The target was a bacterial RelE/StbE family addiction module toxin.

Target sequence: MRKVIYSKLAAKFLKKQDKKTQLRIIQAISQIPKGDIKILHGQEPYKRLRVGNYRVIYTVDELIIHIVKIGNRGDVYKQ

Starting antibody Fv, numbered sequentially along each chain: VH: QVQLVQSGAEVKKPGASVKVSCKAFGYNFDLNYIHWVRQAPGQGLEWVGWIIMASPDTNYAQKFQGRVTMTRDTSISTAYMELSRLRSDDTAVYYCARTRWGYRYFDIWGQGTMVTVSS VL: DIQMTQSPSSVSASVGDRVTIACRASESISNKLNWYQQRPGKAPQLLIYAASSLHSGVPSRFSGSGSGTDFTLTINSLQPEDFATYYCQQYSLRLNTFGGGTKLEIK

Every structure and binding effect described here was predicted by computation, not measured.

Round 1 tried heavy Trp101Tyr with heavy Gly102Asn and scored far below the starting design. Heavy Trp101, in CDR-H3, had hydrogen-bonded to target Thr59 and lain against Thr59, Val60, Asp61, Ile64 and His66, while the backbone of heavy Gly102 had bonded to target Asp61. The variant could not be placed reliably, so its contacts were unknown. The starting design remained the current lead.

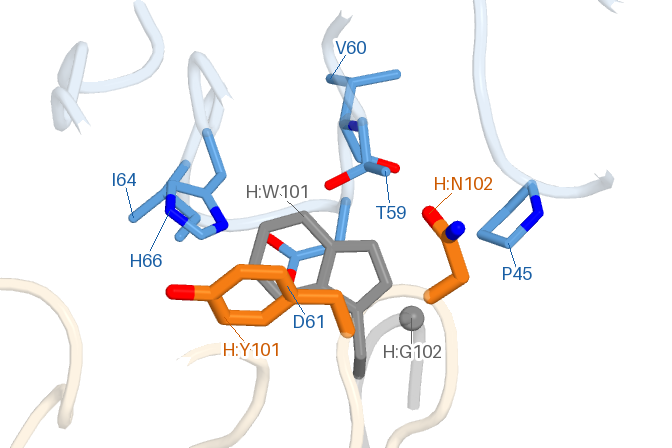
Heavy Trp101Tyr and Gly102Asn near target Thr59, Asp61 and Ile64, with old side chains gray, new ones orange and target residues blue. Each close-up shows one of several predicted models, with close polar atoms joined by dashes; the description keeps to bonds found in a majority of the models.

Round 2, with heavy Tyr33His, Gly102His and Arg104Lys, was predicted to impair binding severely. Heavy Tyr33, in CDR-H1, had hydrogen-bonded to target Asp61 and touched Asp61, Leu63 and Ile64. Heavy Arg104 had formed a salt bridge with target Glu62 and leaned on Leu63. Lysine preserved that positive charge, but no dependable pose emerged and the set was dropped.

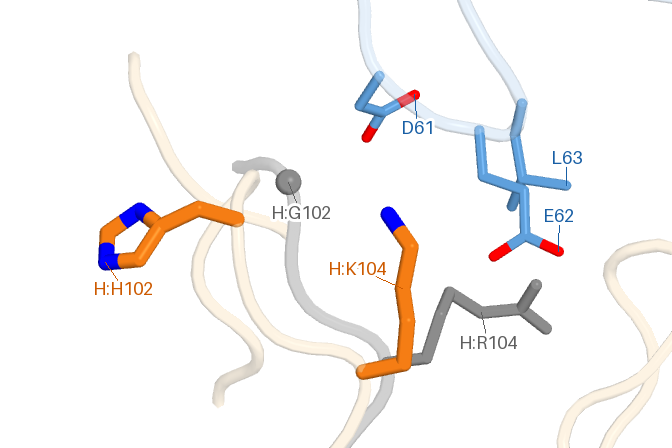
Heavy Gly102His and Arg104Lys, overlaid on the earlier pose beside target Asp61, Glu62 and Leu63.

In round 3, heavy Tyr33Gly and Gly102Tyr gave a much poorer predicted binder than the current lead. One substitution removed the ring and hydroxyl that had met target Asp61, and the other added bulk where the backbone had approached that same residue. Either could have disturbed the fit, but the new complex was too uncertain to tell.

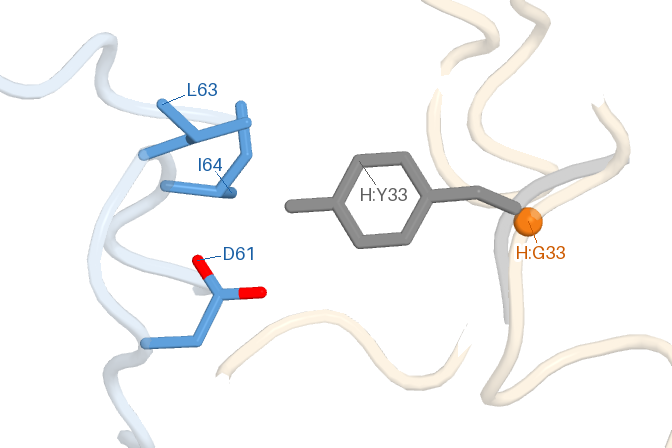
Heavy Tyr33Gly, set on the earlier pose with target Asp61, Leu63 and Ile64.

Heavy Tyr33Phe and Gly102Arg, in round 4, were expected to reduce affinity sharply and were not kept. Phenylalanine retained the ring but lacked the hydroxyl for bonding to target Asp61. Arginine could in principle have paired with that aspartate, yet no trustworthy arrangement appeared. Room at heavy position 102 may have mattered more than complementary charge.

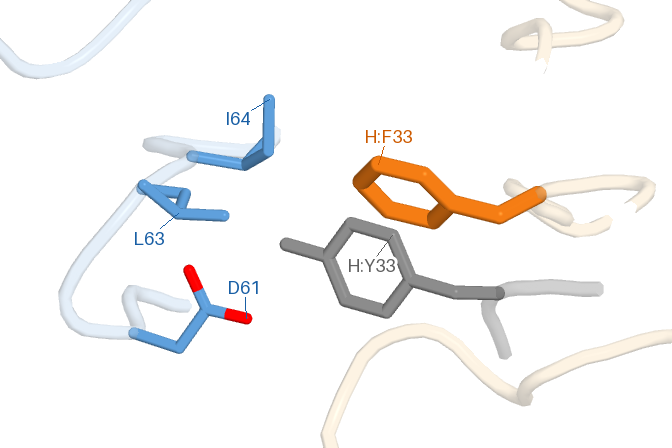
Heavy Tyr33Phe beside target Asp61, Leu63 and Ile64.

Round 5 combined heavy Tyr33Arg, Trp101Val and Gly102Gln, and scored far below the current lead. It removed the aromatic rings that had covered target Asp61 and Ile64, along with the glycine. The binding mode was left unresolved, and no single substitution could be blamed.

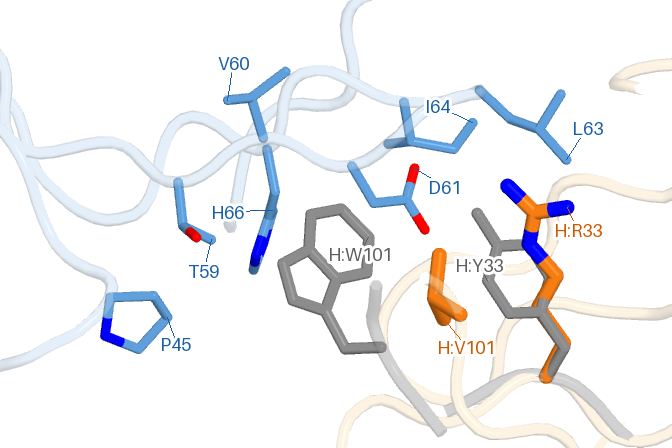
Heavy Trp101Val and Tyr33Arg, superposed on the earlier pose near target Thr59, Asp61, Leu63 and Ile64.

Round 6 introduced heavy Asn28Thr and Tyr105His, which left predicted binding essentially unchanged. Neither position, in CDR-H1 and CDR-H3 respectively, engaged the target consistently before or after. Elsewhere, heavy Tyr33 lost its packing against target Leu63 and heavy Ser55 came away from target Ile5, suggesting that those contacts contributed little. The substitutions were not carried forward.

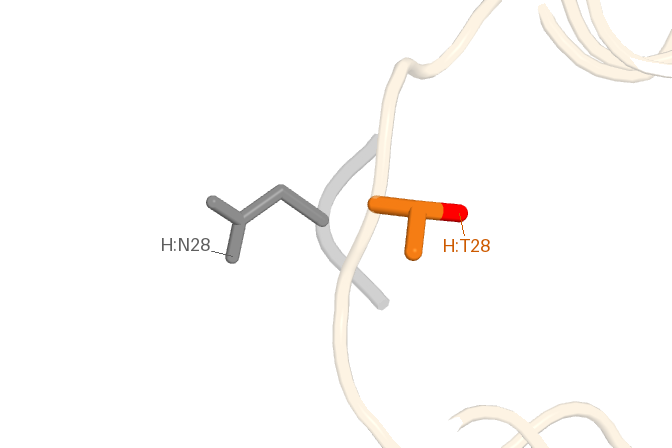
Heavy Asn28Thr, with the old binder overlaid on the new pose and no target residue near enough to draw.

Heavy Tyr33Trp and light Arg94Trp made up round 7 and were expected to hurt binding badly. Light Arg94, in CDR-L3, had only grazed target Met1 and Leu63. At heavy position 33, tryptophan offered a larger ring without the tyrosine hydroxyl, which may have cost the bond to target Asp61. No reliable structure was available to check this, and the pair was discarded.

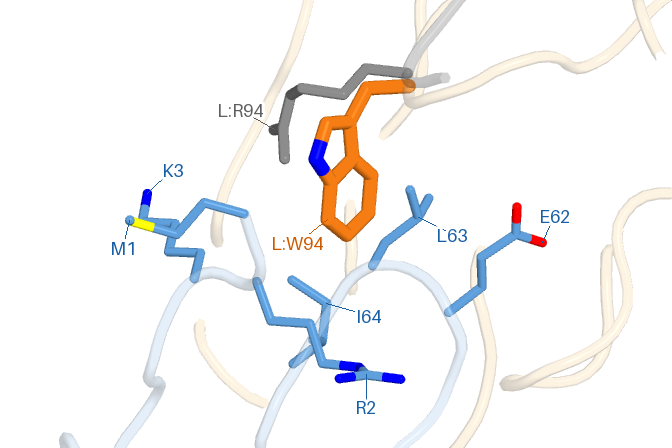
Light Arg94Trp, placed on the earlier pose near target Met1, Glu62 and Leu63.

Round 8, carrying heavy Tyr33Met, Asp57Trp and Trp101Lys, was a far poorer predicted binder than the current lead. Heavy Asp57, in CDR-H2, had made a salt bridge with target Lys3 and rested against Lys3 and Ile5. Tryptophan could not supply that charge, and the rings at heavy positions 33 and 101 were gone too. Where the new side chains sat remained uncertain.

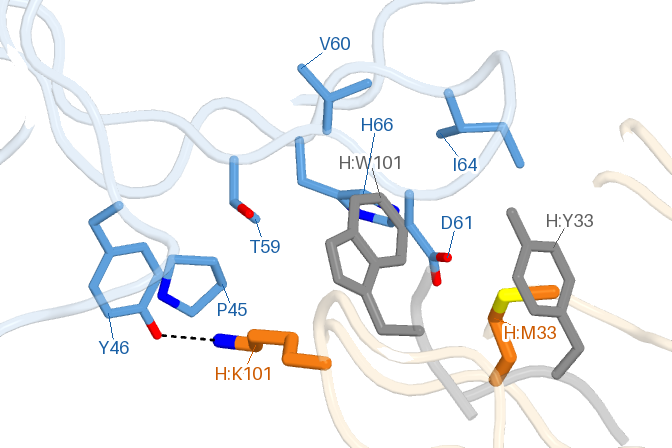
Heavy Trp101Lys and Tyr33Met with target Thr59, Asp61, Ile64 and His66.

In round 9, heavy Ile52Trp, heavy Trp101Leu and light Lys32Tyr were predicted to impair binding greatly and were set aside. Heavy Ile52 had made a hydrophobic contact with target Ile64, and light Lys32, in CDR-L1, a salt bridge with target Glu62. Crowding near target Ile64, reduced coverage by leucine and the missing charge were all plausible causes, but no settled pose distinguished them.

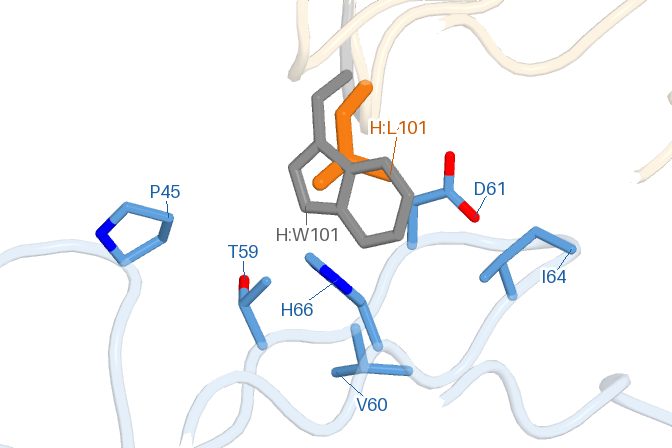
Heavy Trp101Leu, overlaid on the earlier pose among target Thr59, Val60, Asp61, Ile64 and His66.

Round 10 tested heavy Ser55Pro, heavy Gly102Glu and light Tyr91Ile, scoring far below the current lead. Heavy Ser55 had sat against target Ile5, and light Tyr91 had just brushed target Glu62. Glutamate brought bulk and negative charge to a position beside target Asp61, so crowding or repulsion was possible, although the variant's placement was unreliable.

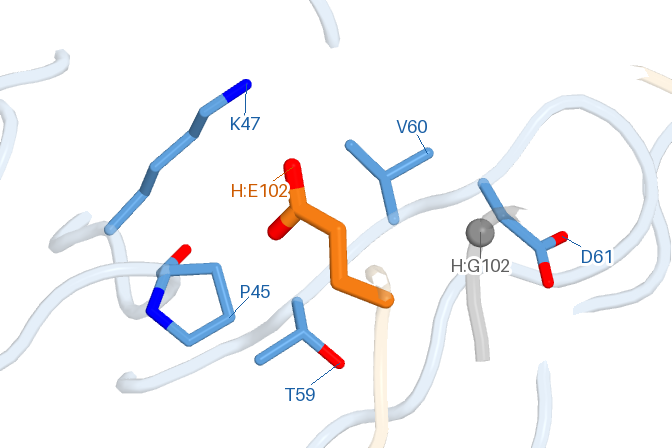
Heavy Gly102Glu near target Pro45, Lys47 and Asp61.

Heavy Ile52Arg, heavy Trp101Leu and light Arg94Met, in round 11, were expected to reduce affinity and were not adopted. A charged side chain replaced the isoleucine that had met target Ile64, and leucine again replaced the broad tryptophan ring. The setback was smaller than in round 9, but with neither complex well defined, contacts could not explain why.

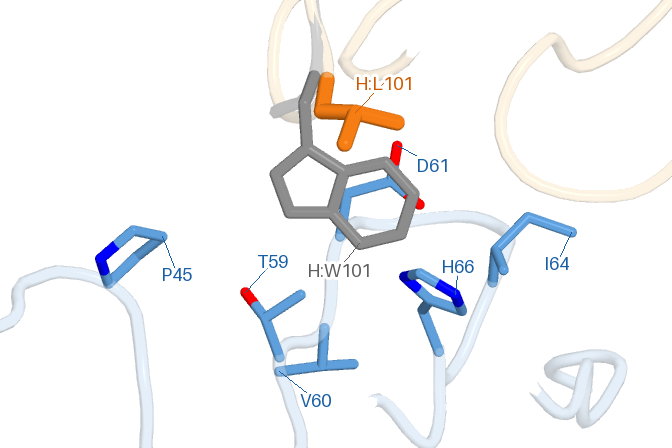
Heavy Trp101Leu, superposed on the earlier pose beside target Pro45, Thr59, Ile64 and His66.

Round 12 brought together heavy Trp101His, heavy Phe106Leu and light Ser92Asn, and was predicted to improve binding greatly. Heavy His101 kept the tryptophan's packing partners and its hydrogen bond to target Thr59, while adding bonds to target Asp61 and the backbone of Ile64. Its compact ring, whose nitrogens can donate or accept hydrogen bonds, probably suited this partly polar patch. The other substituted positions made no lasting target contact before or after, though indirect effects could not be excluded.

The pose also shifted. Heavy Phe29 reached target Lys8, heavy Leu31 met target Ile64, and heavy Ser55 traded packing on target Ile5 for a hydrogen bond to Lys3. Heavy Tyr33 stopped packing against target Asp61 and Leu63 but kept its hydrogen bond. With all three substitutions, this design became the current lead.

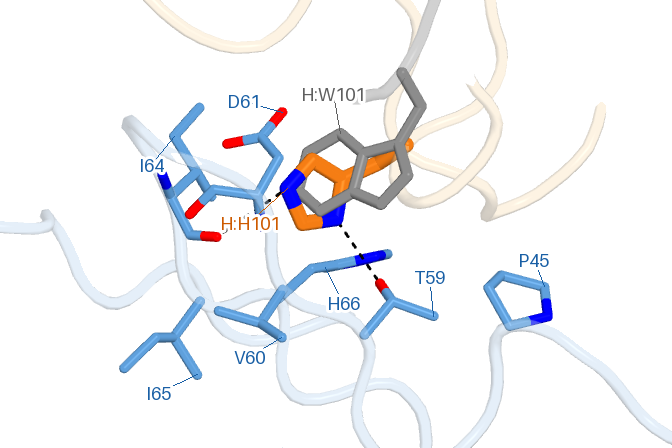
Heavy Trp101His among target Thr59, Val60, Asp61, Ile64 and His66.

Round 13 applied heavy Asp30Leu, Asp57Tyr and His101Leu, and scored far below the new lead. Heavy Asp30 had only skimmed target Tyr46 and His66, whereas heavy Asp57 had paired with target Lys3. Tyrosine could not keep that salt bridge, nor could a leucine side chain reproduce the histidine's hydrogen bonds. These were likely costs, though no credible pose confirmed them.

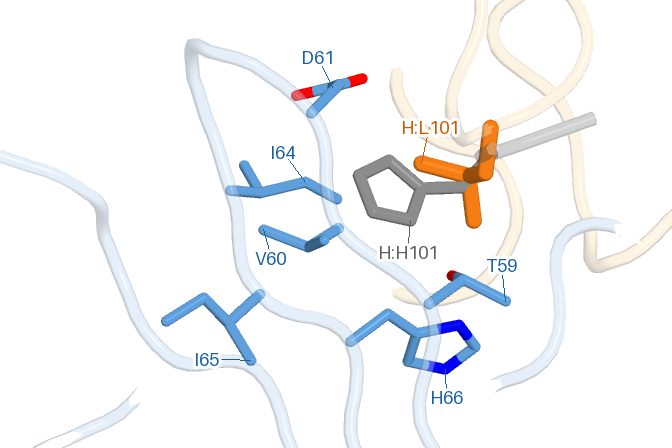
Heavy His101Leu with target Thr59, Asp61, Ile64 and His66.

In round 14, heavy Tyr33Asp, Tyr103Phe and Arg104Gln were expected to hurt binding severely and were dropped. Heavy Tyr103 had rested on target Pro45 and hydrogen-bonded to the backbone of Glu44. The other substitutions put an acid where tyrosine had bonded to target Asp61 and removed the positive charge facing target Glu62. The geometry was indeterminate, but a poorer charge match with this acidic loop seemed likely.

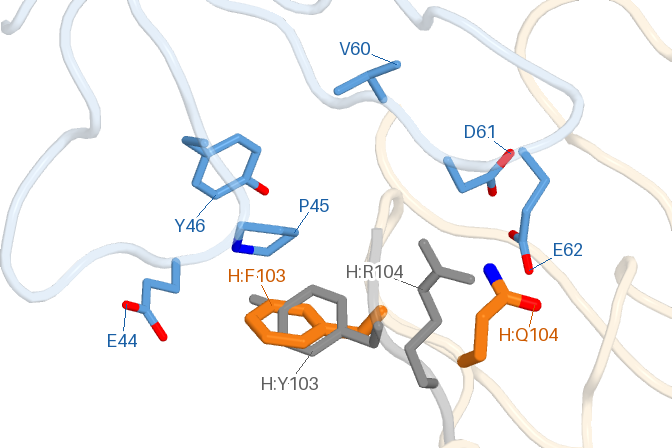
Heavy Tyr103Phe and Arg104Gln near target Glu44, Pro45, Asp61 and Glu62.

Heavy Ile52Leu, Gly102Asp and Arg104Ser gave a much poorer predicted binder in round 15. Heavy Leu52 kept the contact with target Ile64 and added Leu63. Heavy Asp102 brushed target Pro45 and Thr59, where glycine had brushed Pro45 and Val60, and heavy Ser104 lost the salt bridge to target Glu62.

As the binder moved, light Arg94 paired with target Glu62 and heavy Tyr33 regained target Leu63, but the contacts that heavy Phe29, Leu31 and Ser55 had gained in round 12 disappeared. The new interactions apparently did not compensate, and the current lead stood.

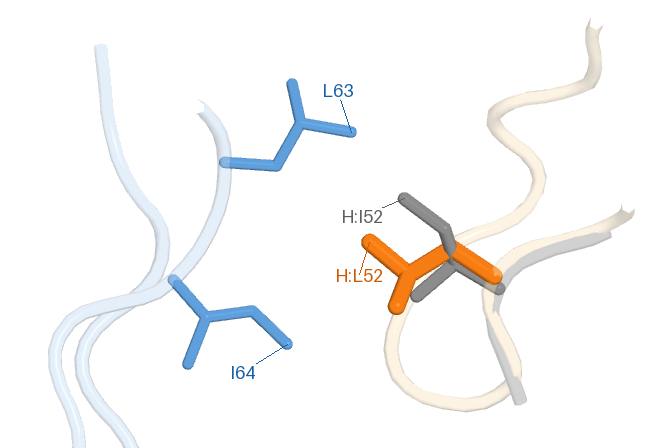
Heavy Ile52Leu beside target Leu63 and Ile64, with the old binder superposed on the new pose.

Round 16 paired heavy Ser55Asp with heavy Tyr103Phe and was expected to enhance affinity. Heavy Asp55 replaced the serine's hydrogen bond to target Lys3 with a salt bridge and packed against Lys3 and Ile5. Heavy Phe103 stayed on target Pro45 but gave up the bond to the Glu44 backbone, and heavy Phe29 left target Lys8. The charge pair plausibly outweighed these losses, although neither substitution was tested alone. Both entered the current lead.

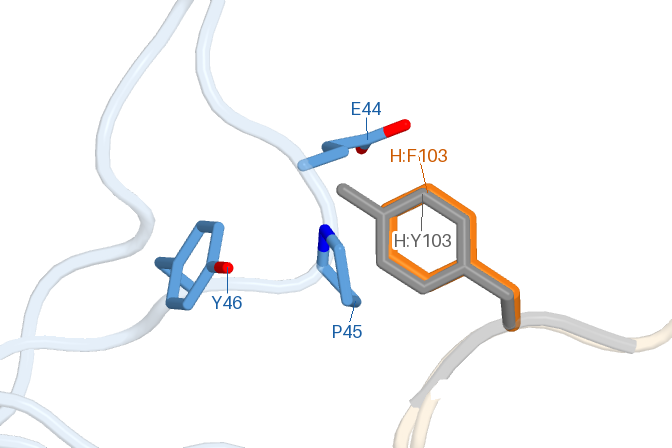
Heavy Tyr103Phe beside target Glu44, Pro45 and Tyr46.

Round 17 tried heavy Asp55Ser, heavy His101Trp and light Tyr91His, and scored far below the current lead. Heavy Ser55 lost target Lys3 and scarcely reached Ile5. Heavy Trp101 kept the packing and the bond to target Thr59, but bonded to the backbone of Val60 in place of Asp61 and the backbone of Ile64. Light position 91 had no stable contact either way.

In the shifted pose, heavy Tyr33 packed against target Asp61, heavy Asp57 against target Lys3, and light Lys32 paired with target Glu62. Meanwhile heavy Leu31, heavy Arg100 and light Leu93 lost contacts with target Ile64, Tyr46 and Asp61, respectively. The result supported the value of heavy His101 and Asp55 without isolating either.

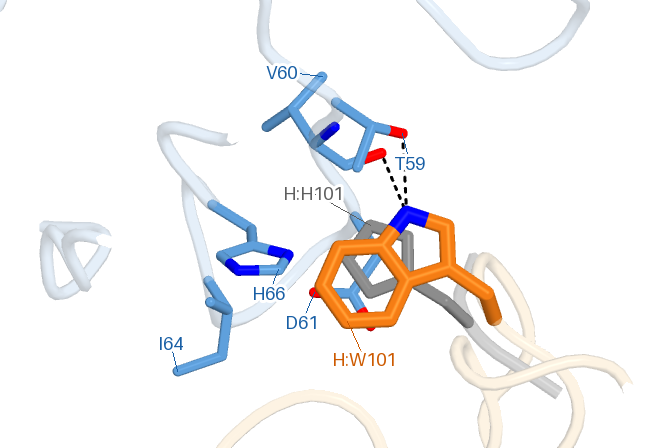
Heavy His101Trp among target Thr59, Val60, Asp61, Ile64 and His66, with the old binder set on the new pose.

The best design overall came from round 16 and carried heavy Ser55Asp, Trp101His, Tyr103Phe and Phe106Leu with light Ser92Asn. It was a far better predicted binder than the start, and its interface was modelled with moderate confidence.

Final sequence: VH: QVQLVQSGAEVKKPGASVKVSCKAFGYNFDLNYIHWVRQAPGQGLEWVGWIIMADPDTNYAQKFQGRVTMTRDTSISTAYMELSRLRSDDTAVYYCARTRHGFRYLDIWGQGTMVTVSS VL: DIQMTQSPSSVSASVGDRVTIACRASESISNKLNWYQQRPGKAPQLLIYAASSLHSGVPSRFSGSGSGTDFTLTINSLQPEDFATYYCQQYNLRLNTFGGGTKLEIK

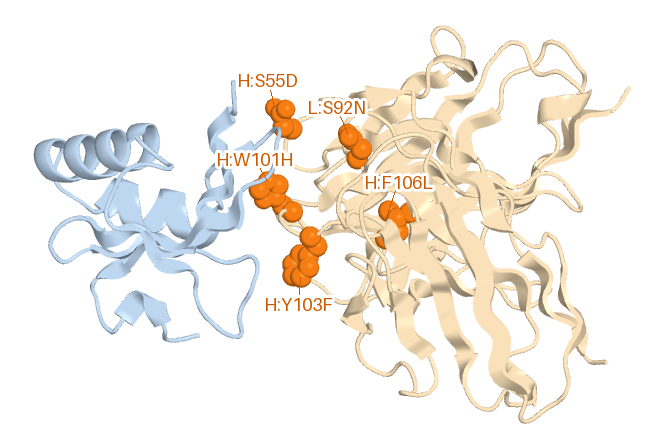
The whole final complex, with the target pale blue, the binder pale orange and side chains that differ from the start as orange spheres.

The predictions favored a binder that combined packing with hydrogen bonds along target Thr59 to His66, where an acidic loop joined two strands. Histidine at heavy position 101 was central, supported by the hydroxyl of heavy Tyr33 at target Asp61 and the positive charge of heavy Arg104 at target Glu62. Hydrophobic side chains covered the nonpolar residues: heavy Leu31 and Ile52 on target Ile64, and heavy Trp50 and light Leu93 on target Leu63. At the edges, the favored design offered an acid at heavy position 55 for target Lys3, an aromatic ring at heavy position 103 for target Pro45, and a hydrogen bond from heavy Arg100 to target Tyr46.

The predictions disfavored every design that replaced heavy Tyr33, Ile52, Asp57, Gly102 or Arg104, or that put tyrosine, valine, leucine or lysine at heavy position 101. Those substitutions always came with others, so they marked changes to avoid without establishing the cost of each.